# A nanobody against Harpellales thioredoxin

A tryptophan stands just ahead of the two catalytic cysteines of this thioredoxin from Harpellales, at the edge of the surface our nanobody covers. Every structure and binding effect here is a computer prediction, with nothing measured.

Target: MSKLVAVNSVEEFHKVVNEGELVVVDFYAKWCGPCRLMMPKVEKFSKEFDTVKFIKVDVDENETIASSVGISAMPTFKFYKGGNIIDEVVGVNPGQLKTKIIEYMD

Starting nanobody: EVQLQESGGGLVQAGGSLRLSCAASGSNINLYQMGWYRQAPGKQREVVAVISSVGDTVYVDSVKGRFTISRDNAKNTVYLQMNSLKPEDTAVYYCNVEKLRRGGRDEWGKGTLVTVSS

Backbone model:
């Protein structure tokens, strides 16, 4: 089962990213081809790295979240730890994404 | 600004191979993520493969193992090698520059028709 969870409200988003442990956030749009290709990769990572929280945020359905985080390109993967953005990966870079998950998960 | 021209489409029997080319002009593509899409009659355009500026590739599951996207930055060209073609691969194939920006327009080629006969 995929552990990639959709988040659709500002309140839910802030609760999740403030949990203290590593959260990987997939900012995507339904029209975004690269986002669609990356989604299965992210789903696989969510099972492989089961101590890491994975969520996805549709930027068109969550404009307040996307604007407050400053999302200008898709897909954008933001790494949260202790409520703070500590890194990002932009575009189709699954190798870089995996490397950074491993780097930050401990 | 980038202009894209696809070529290499045609009629091929099932099990055959084709190599599509996407020649770019106007700007170097070396810093851009590039993609191949296809649109079958009566269907929405779907992503087939994407290649990052550093050569990472991702494919839709239906073509994985059969199609290979590649780039030759010196020739300002992107390729799609299509092997083991099936009738369901019949479509107009488009290349594009994946600009990745919200609200921005991707730059698209005019497309090249691939017809796979059974």
């Amino acid at each position: 089962m995929s552990k990639l969870v959709a988040v659709n409200s500002v309140e839910e988003f802030h609760k999740v990213v403030n949990e203290g442990e590593l959260v990987v956030v997939d900012f995507y749009a339904k029209w975004c081809g690269p986002c669609r290709l990356m989604m299965p990769k992210v789903e696989k990572f969510s099972k492989e790295f089961d101590t890491v929280k994975f969520i996805k945020v549709d930027v068109d359905e969550n404009e307040t979240i996307a604007s407050s985080v400053g999302i200008s390109a898709m897909p954008t993967f933001k790494f949260y730890k202790g409520g703070n953005i500590i890194d990002e990966v932009v575009g189709v870079n699954p190798g870089q994404l995996k490397t950074k998950i491993i780097e930050y998960m401990d | 600004e980038v202009q894209l021209q696809e070529s290499g489409g045609g009629l091929v029997q099932a099990g055959g191979s084709l190599r599509l080319s996407c020649a770019a002009s106007g700007s170097n593509i070396n810093l851009y993520q590039m993609g191949w899409y296809r649109q079958a009659p009566g269907k929405q355009r779907e992503v087939v493969a994407v290649i990052s500026s550093v050569g990472d590739t991702v494919y839709v599951d239906s073509v994985k193992g059969r199609f290979t996207i590649s780039r030759d930055n010196a020739k300002n060209t992107v390729y799609l090698q299509m092997n083991s073609l099936k009738p369901e691969d019949t479509a107009v194939y488009y290349c594009n520059v994946e600009k990745l920006r919200r609200g921005g327009r991707d730059e698209w080629g005019k497309g090249t028709l691939v017809t796979v006969s059974s």

Numbering is sequential along each chain rather than by an antibody scheme. Changes are always in the nanobody, and each mutant is built from, and compared with, the current lead.

## CDR2 and CDR3 on the target's loops

Q: Binder S52 and D56 graze target V92 and N93, while L100 shares a backbone hydrogen bond with target M74. What does S52R/D56R/L100N do?

A: It is expected to reduce affinity sharply, and no reliable pose emerges. Two long arginines may crowd the V92 loop.

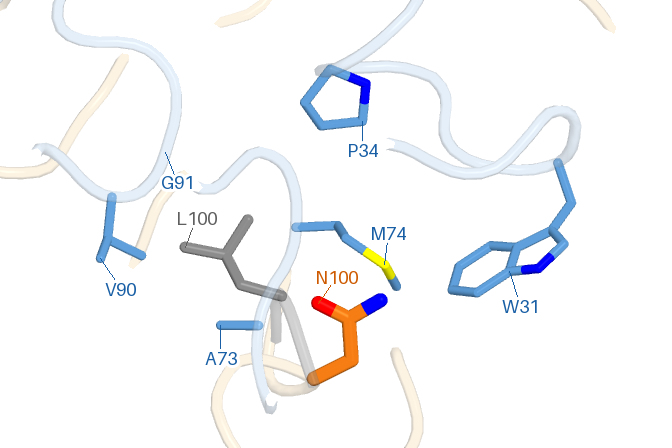
L100N overlaid on the earlier pose near target P34, A73 and M74, with the old side chain gray, the new one orange and target residues blue. Throughout, dashed lines are the polar contacts of just the one model drawn; the text counts only contacts that most of the models share.

Q: Binder E98 rests on target P34, L100 bonds to M74, and R102 hydrogen-bonds to the target backbone at I71 and S72. What about E98Q/L100G/R102V?

A: Predicted affinity hardly moves. Q98 keeps its contact, G100 and V102 only brush the target, and binder D56 settles against N93. The arginine's hydrogen bonds seem dispensable, unless gains offset their loss.

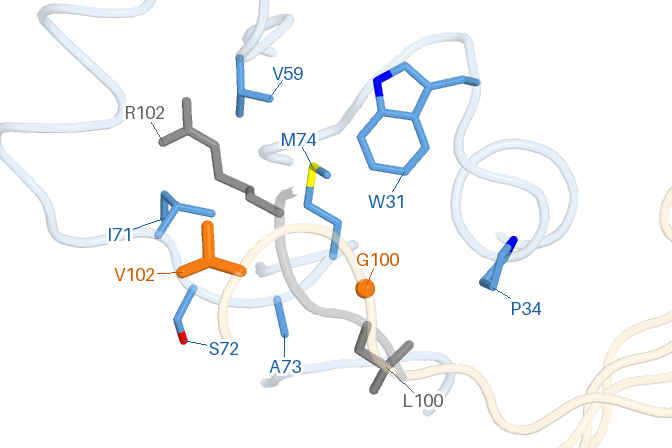
R102V and L100G with target I71, S72 and M74.

Q: Binder V50 lies against target P34, L37 and V92, and S52 skims V92 and N93. How does V50I/S52R fare?

A: We expect reduced affinity, and the pose is uncertain. Both changes add bulk where room may be scarce.

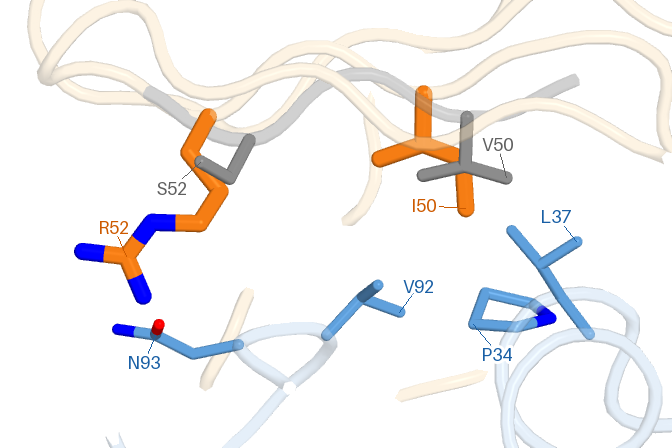
V50I and S52R with target P34, L37, V92 and N93.

Q: Binder D56 lightly touches target V92 through G95, and L100 holds the M74 backbone. What follows from D56N/L100T?

A: This pair is expected to enhance affinity and becomes the current lead. N56 lies against target N93, T100 keeps the backbone bond, and binder Q33 gains contact with P34. A neutral amide may suit this uncharged loop, and threonine favors an extended backbone, though neither change is isolated.

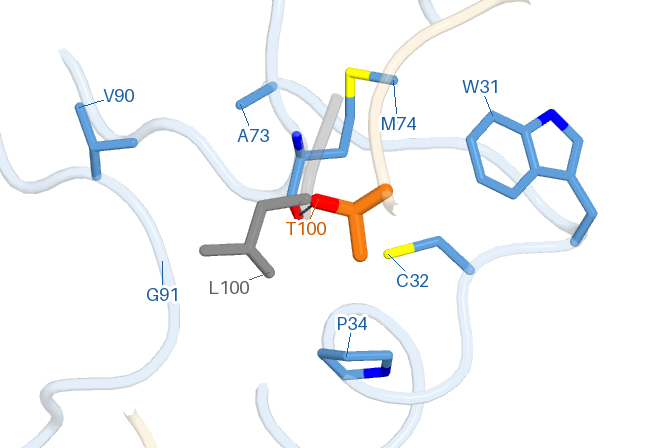
L100T with target W31, P34, A73 and M74.

## The active-site face and its hydrophobic patch

Q: In the current lead, binder E98 meets target P34, and R102 now lies on target V59 and M74. What does E98D/R102Q bring?

A: A large drop in affinity is expected, with no dependable pose. Aspartate may be too short to cover the proline ring.

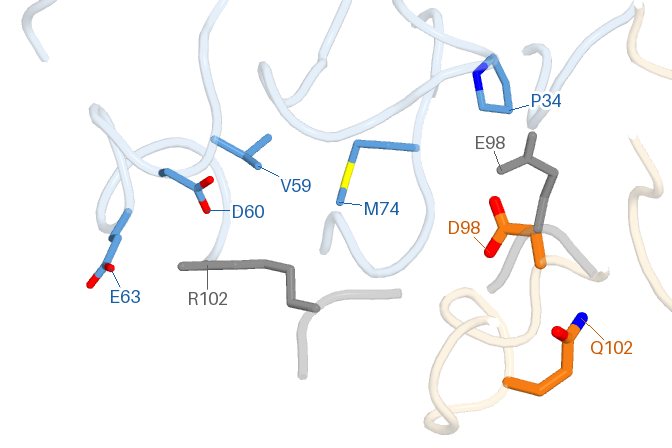
R102Q and E98D overlaid on the earlier pose near target P34, V59 and M74.

Q: Binder S52 grazes target V92, and T100 bonds to M74. What happens with S52A/T100R?

A: It is expected to reduce affinity greatly. Yet A52 still grazes V92, and R100 keeps the M74 bond while adding one to target A73. The contacts do not explain the loss.

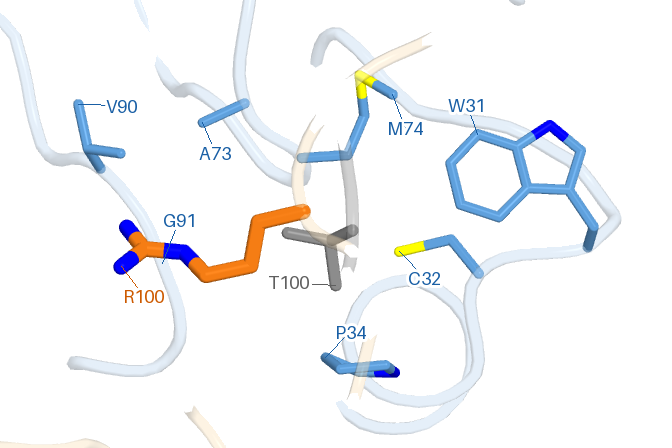
T100R with target P34, A73 and M74.

Q: Binder V50 touches target P34 and L37, N56 touches N93, and R101 brushes W31 and S72. And V50F/N56L/R101L?

A: Expected affinity falls steeply, and no trustworthy pose remains. A phenyl ring may not fit the valine's space.

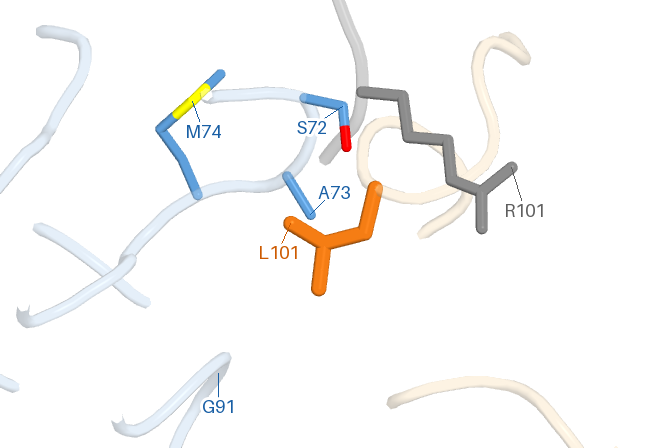
R101L overlaid on the earlier pose near target S72, A73 and M74.

Q: Binder V58 nestles among target L37, K41, V92 and P94, and T100 bonds to M74. What comes of V58Q/T100E?

A: The pair is expected to reduce affinity severely, leaving the pose unresolved. Glutamine plausibly suits this largely hydrophobic patch poorly, and glutamate brings charge near M74.

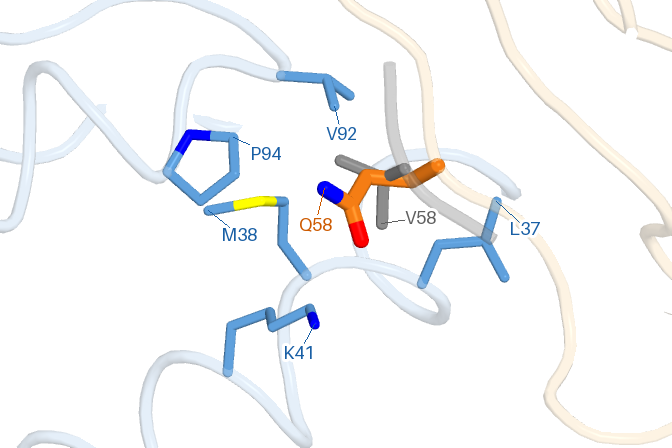
V58Q with target L37, K41, V92 and P94.

Q: Binder E98 contacts target P34, R101 skims W31 and S72, and R102 contacts V59 and M74. How does E98D/R101Y/R102D compare?

A: Much weaker binding is predicted, without a credible pose. E98D is again a suspect, and D102 could be repelled by target D60 and E63.

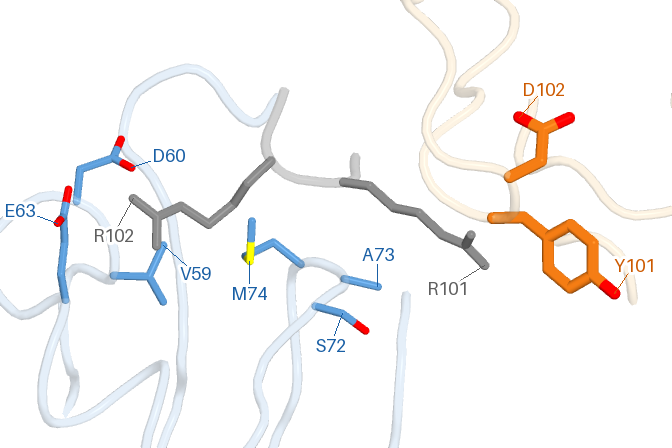
R102D and R101Y overlaid on the earlier pose near target D60, E63, S72 and M74.

Q: Binder T57 grazes target V92, V58 fills the patch beside L37, and T100 bonds to M74. What of T57I/V58R/T100V?

A: A major reduction in affinity is expected, and the complex has no settled pose. R58 would probably put positive charge beside target K41.

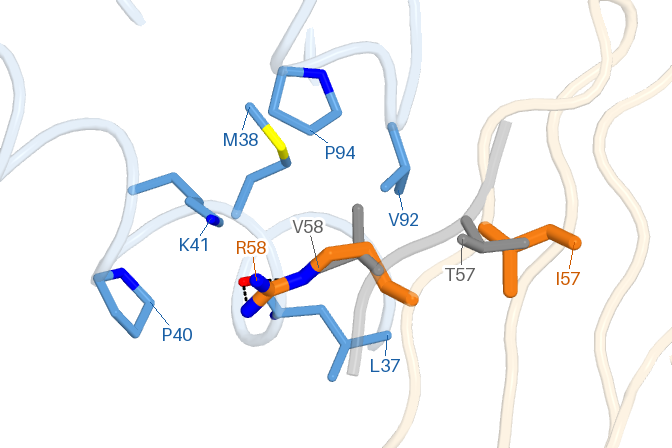
V58R and T57I with target L37, K41, V92 and P94.

## The flanks at target N93 and M74

Q: Binder N56 leans on target N93, and R102 on V59 and M74. What does N56D/R102P do?

A: It is expected to reduce affinity. D56 still meets N93, P102 retains only M74, and binder R101 gains a hydrogen bond to the target's S72 backbone. Restoring the charge at 56 may cost something, but proline could contribute.

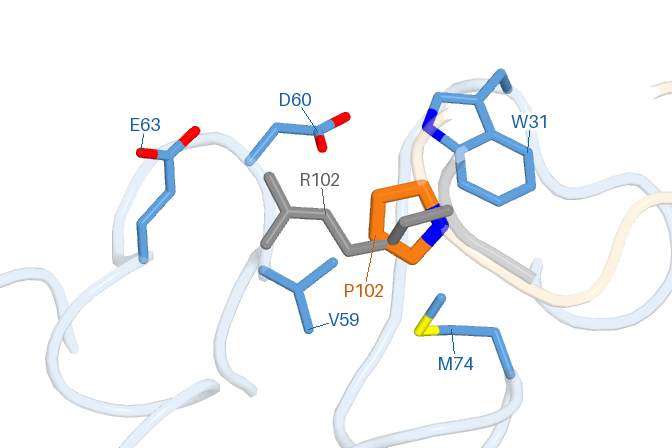
R102P with target W31, V59 and M74.

Q: Binder N56 meets target N93, R101 brushes W31 and S72, and R102 meets V59 and M74. What about N56R/R101H/R102L?

A: We expect a far lower affinity, and no firm pose appears. As in the first mutant, arginine at 56 may be too long.

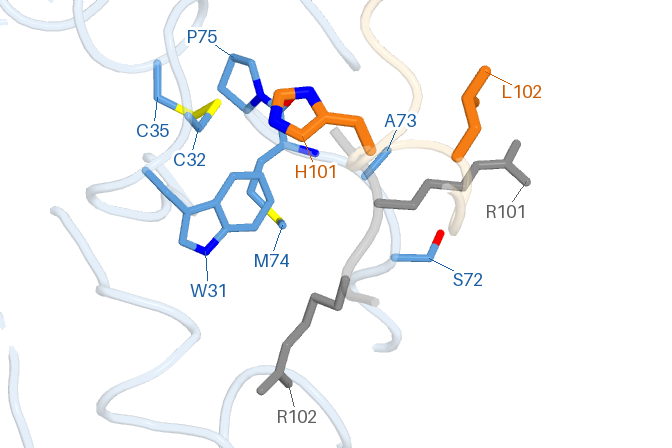
R102L and R101H overlaid on the earlier pose near target W31, S72 and M74.

Q: Binder V50 sits on target P34 and L37, T100 bonds to M74, and R102 touches V59 and M74. Where does V50F/T100S/R102F land?

A: It is expected to reduce affinity heavily, with no convincing pose. Every enlargement at 50 has accompanied a predicted loss, suggesting a tight space.

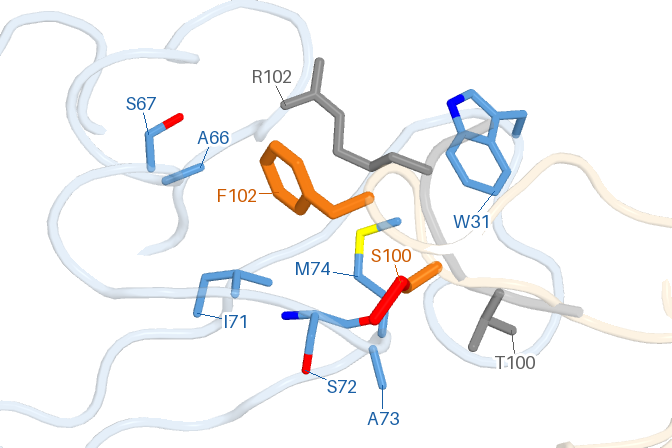
R102F and T100S with target W31, S72 and M74.

Q: Binder N56 touches target N93, and binder Y59 just reaches target L37. What follows from N56L/Y59M?

A: Predicted affinity drops markedly, and the pose cannot be trusted. Leucine offers no side-chain hydrogen bonds to N93, and the tyrosine may help support the nanobody's fold.

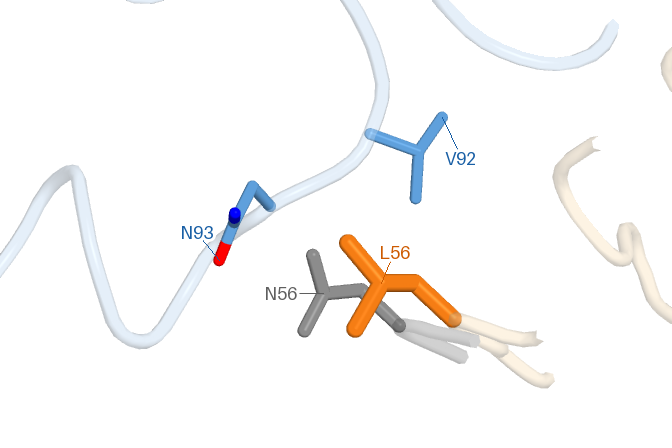
N56L with target V92 and N93.

Q: Binder V54 has no lasting target contact, N56 meets N93, and R102 meets V59 and M74. What does V54G/N56D/R102P give?

A: Affinity is expected to stay about level, so the current lead stands. D56 only skims its loop, P102 touches M74, and binder T100 reaches target C32. V54G alone separates this from N56D/R102P, so glycine seems to offset that loss, perhaps by relaxing CDR2.

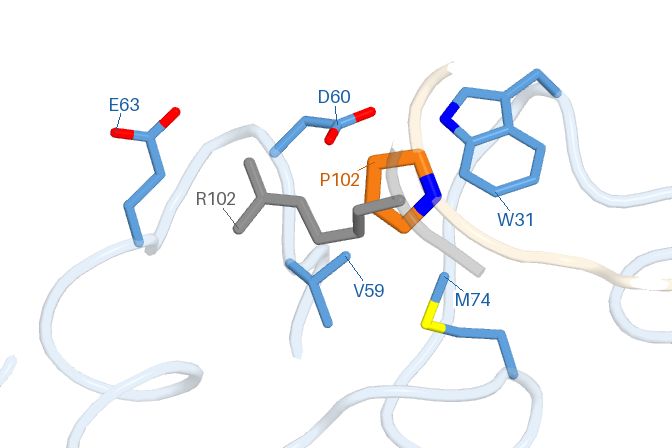
R102P with target W31, V59 and M74.

Q: Binder N56 rests on target N93, and V58 among L37, K41, V92 and P94. How about N56K/V58I?

A: The mutant is expected to reduce affinity substantially and yields no reliable pose. Lysine may be too long, and even isoleucine's extra carbon may crowd the patch.

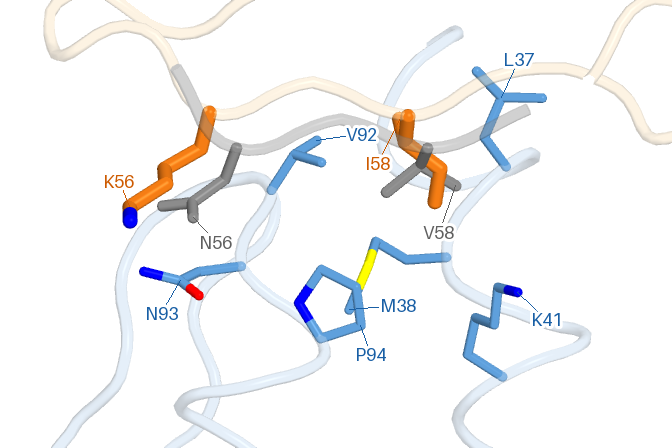
V58I and N56K with target L37, V92, N93 and P94.

## Around target W31, P34 and L37

Q: Binder Q33 touches target P34 and hydrogen-bonds to the V92 backbone, R102 lies on V59 and M74, and R105 makes no lasting contact. What does Q33M/R102P/R105T do?

A: It is expected to enhance affinity greatly and becomes the current lead. M33 fits against target P34 and V92, P102 against W31 and M74, and T105 stays clear. Methionine likely suits that nonpolar surface, while proline may stiffen CDR3 beside the tryptophan. The credit cannot be divided among the three.

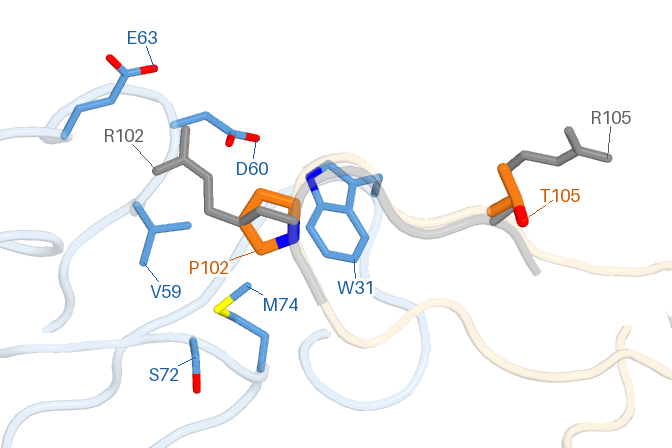
R102P and R105T with target W31, S72 and M74.

Q: Binder Y59 grazes target L37, T100 bonds to M74, and R101 now hydrogen-bonds to S72 and touches A73. What about Y59L/T100S/R101F?

A: A steep reduction in affinity is expected. The nanobody adopts another pose, with L59 off the target and S100 and F101 merely brushing target K41. Losing the hydrogen bonds to S72 and M74 may release CDR3.

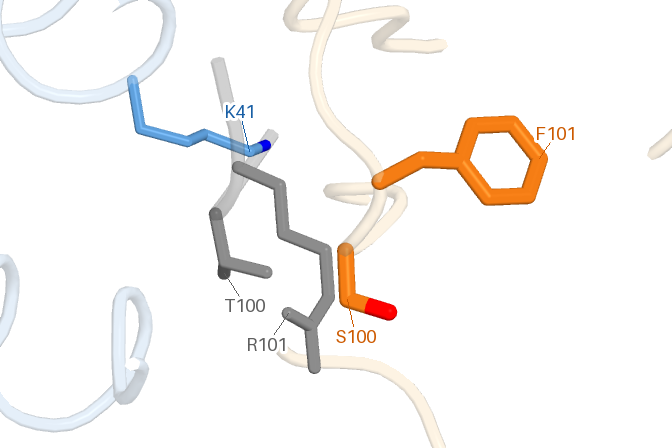
T100S and R101F near target K41, with the earlier binder overlaid on the mutant's pose.

Q: Binder V58 contacts target L37, M38, K41, V92 and P94, and K99 lies along W31. What comes of V58I/K99Q?

A: This is expected to reduce affinity drastically. The pose shifts, putting binder I58 against target T99, I102 and E103, while binder Q99 makes a backbone hydrogen bond with K41. Crowding at 58 or loss of the lysine's contact with tryptophan could be responsible.

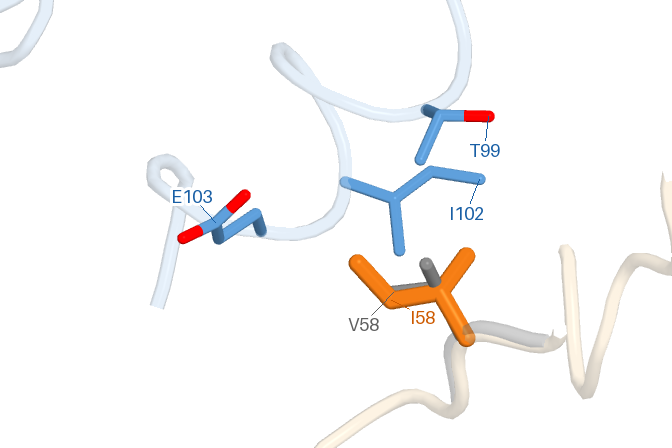
V58I near target T99, I102 and E103, with the earlier binder overlaid on the mutant's pose.

## The whole interface

The best design carries Q33M/D56N/L100T/R102P/R105T. It has a confidently modelled interface and is expected to enhance affinity greatly over the start.

Final nanobody: EVQLQESGGGLVQAGGSLRLSCAASGSNINLYMMGWYRQAPGKQREVVAVISSVGNTVYVDSVKGRFTISRDNAKNTVYLQMNSLKPEDTAVYYCNVEKTRPGGTDEWGKGTLVTVSS

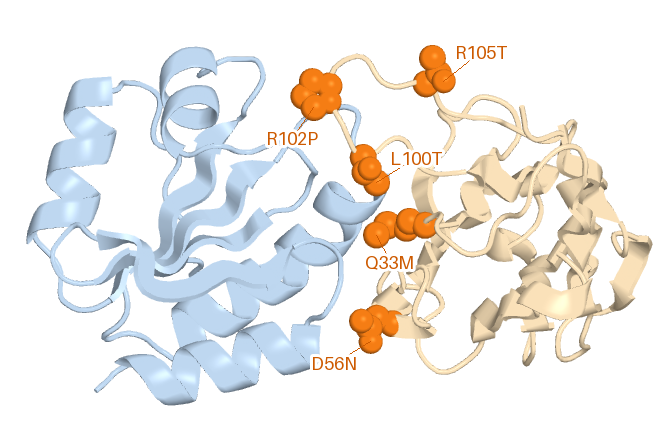
The final complex, with the target pale blue, the binder pale orange and side chains that differ from the start as orange spheres.

The predictions favor close, nonpolar coverage of target P34, L37 and V92, supplied by binder M33 and the compact valines at 47, 50 and 58. At 56 they favor asparagine, which in the final model touches target N93 and hydrogen-bonds to the V92 backbone.

In CDR3, they favor binder E98 reaching target P34, T100 holding the M74 backbone, R101 bonding to S72, and K99 and P102 lying against W31.

They argue against larger residues at 50 and 58, arginine at 52, long or hydrophobic residues at 56, aspartate at 98 and charge at 100. Because these changes all came in combinations, each caution remains an inference.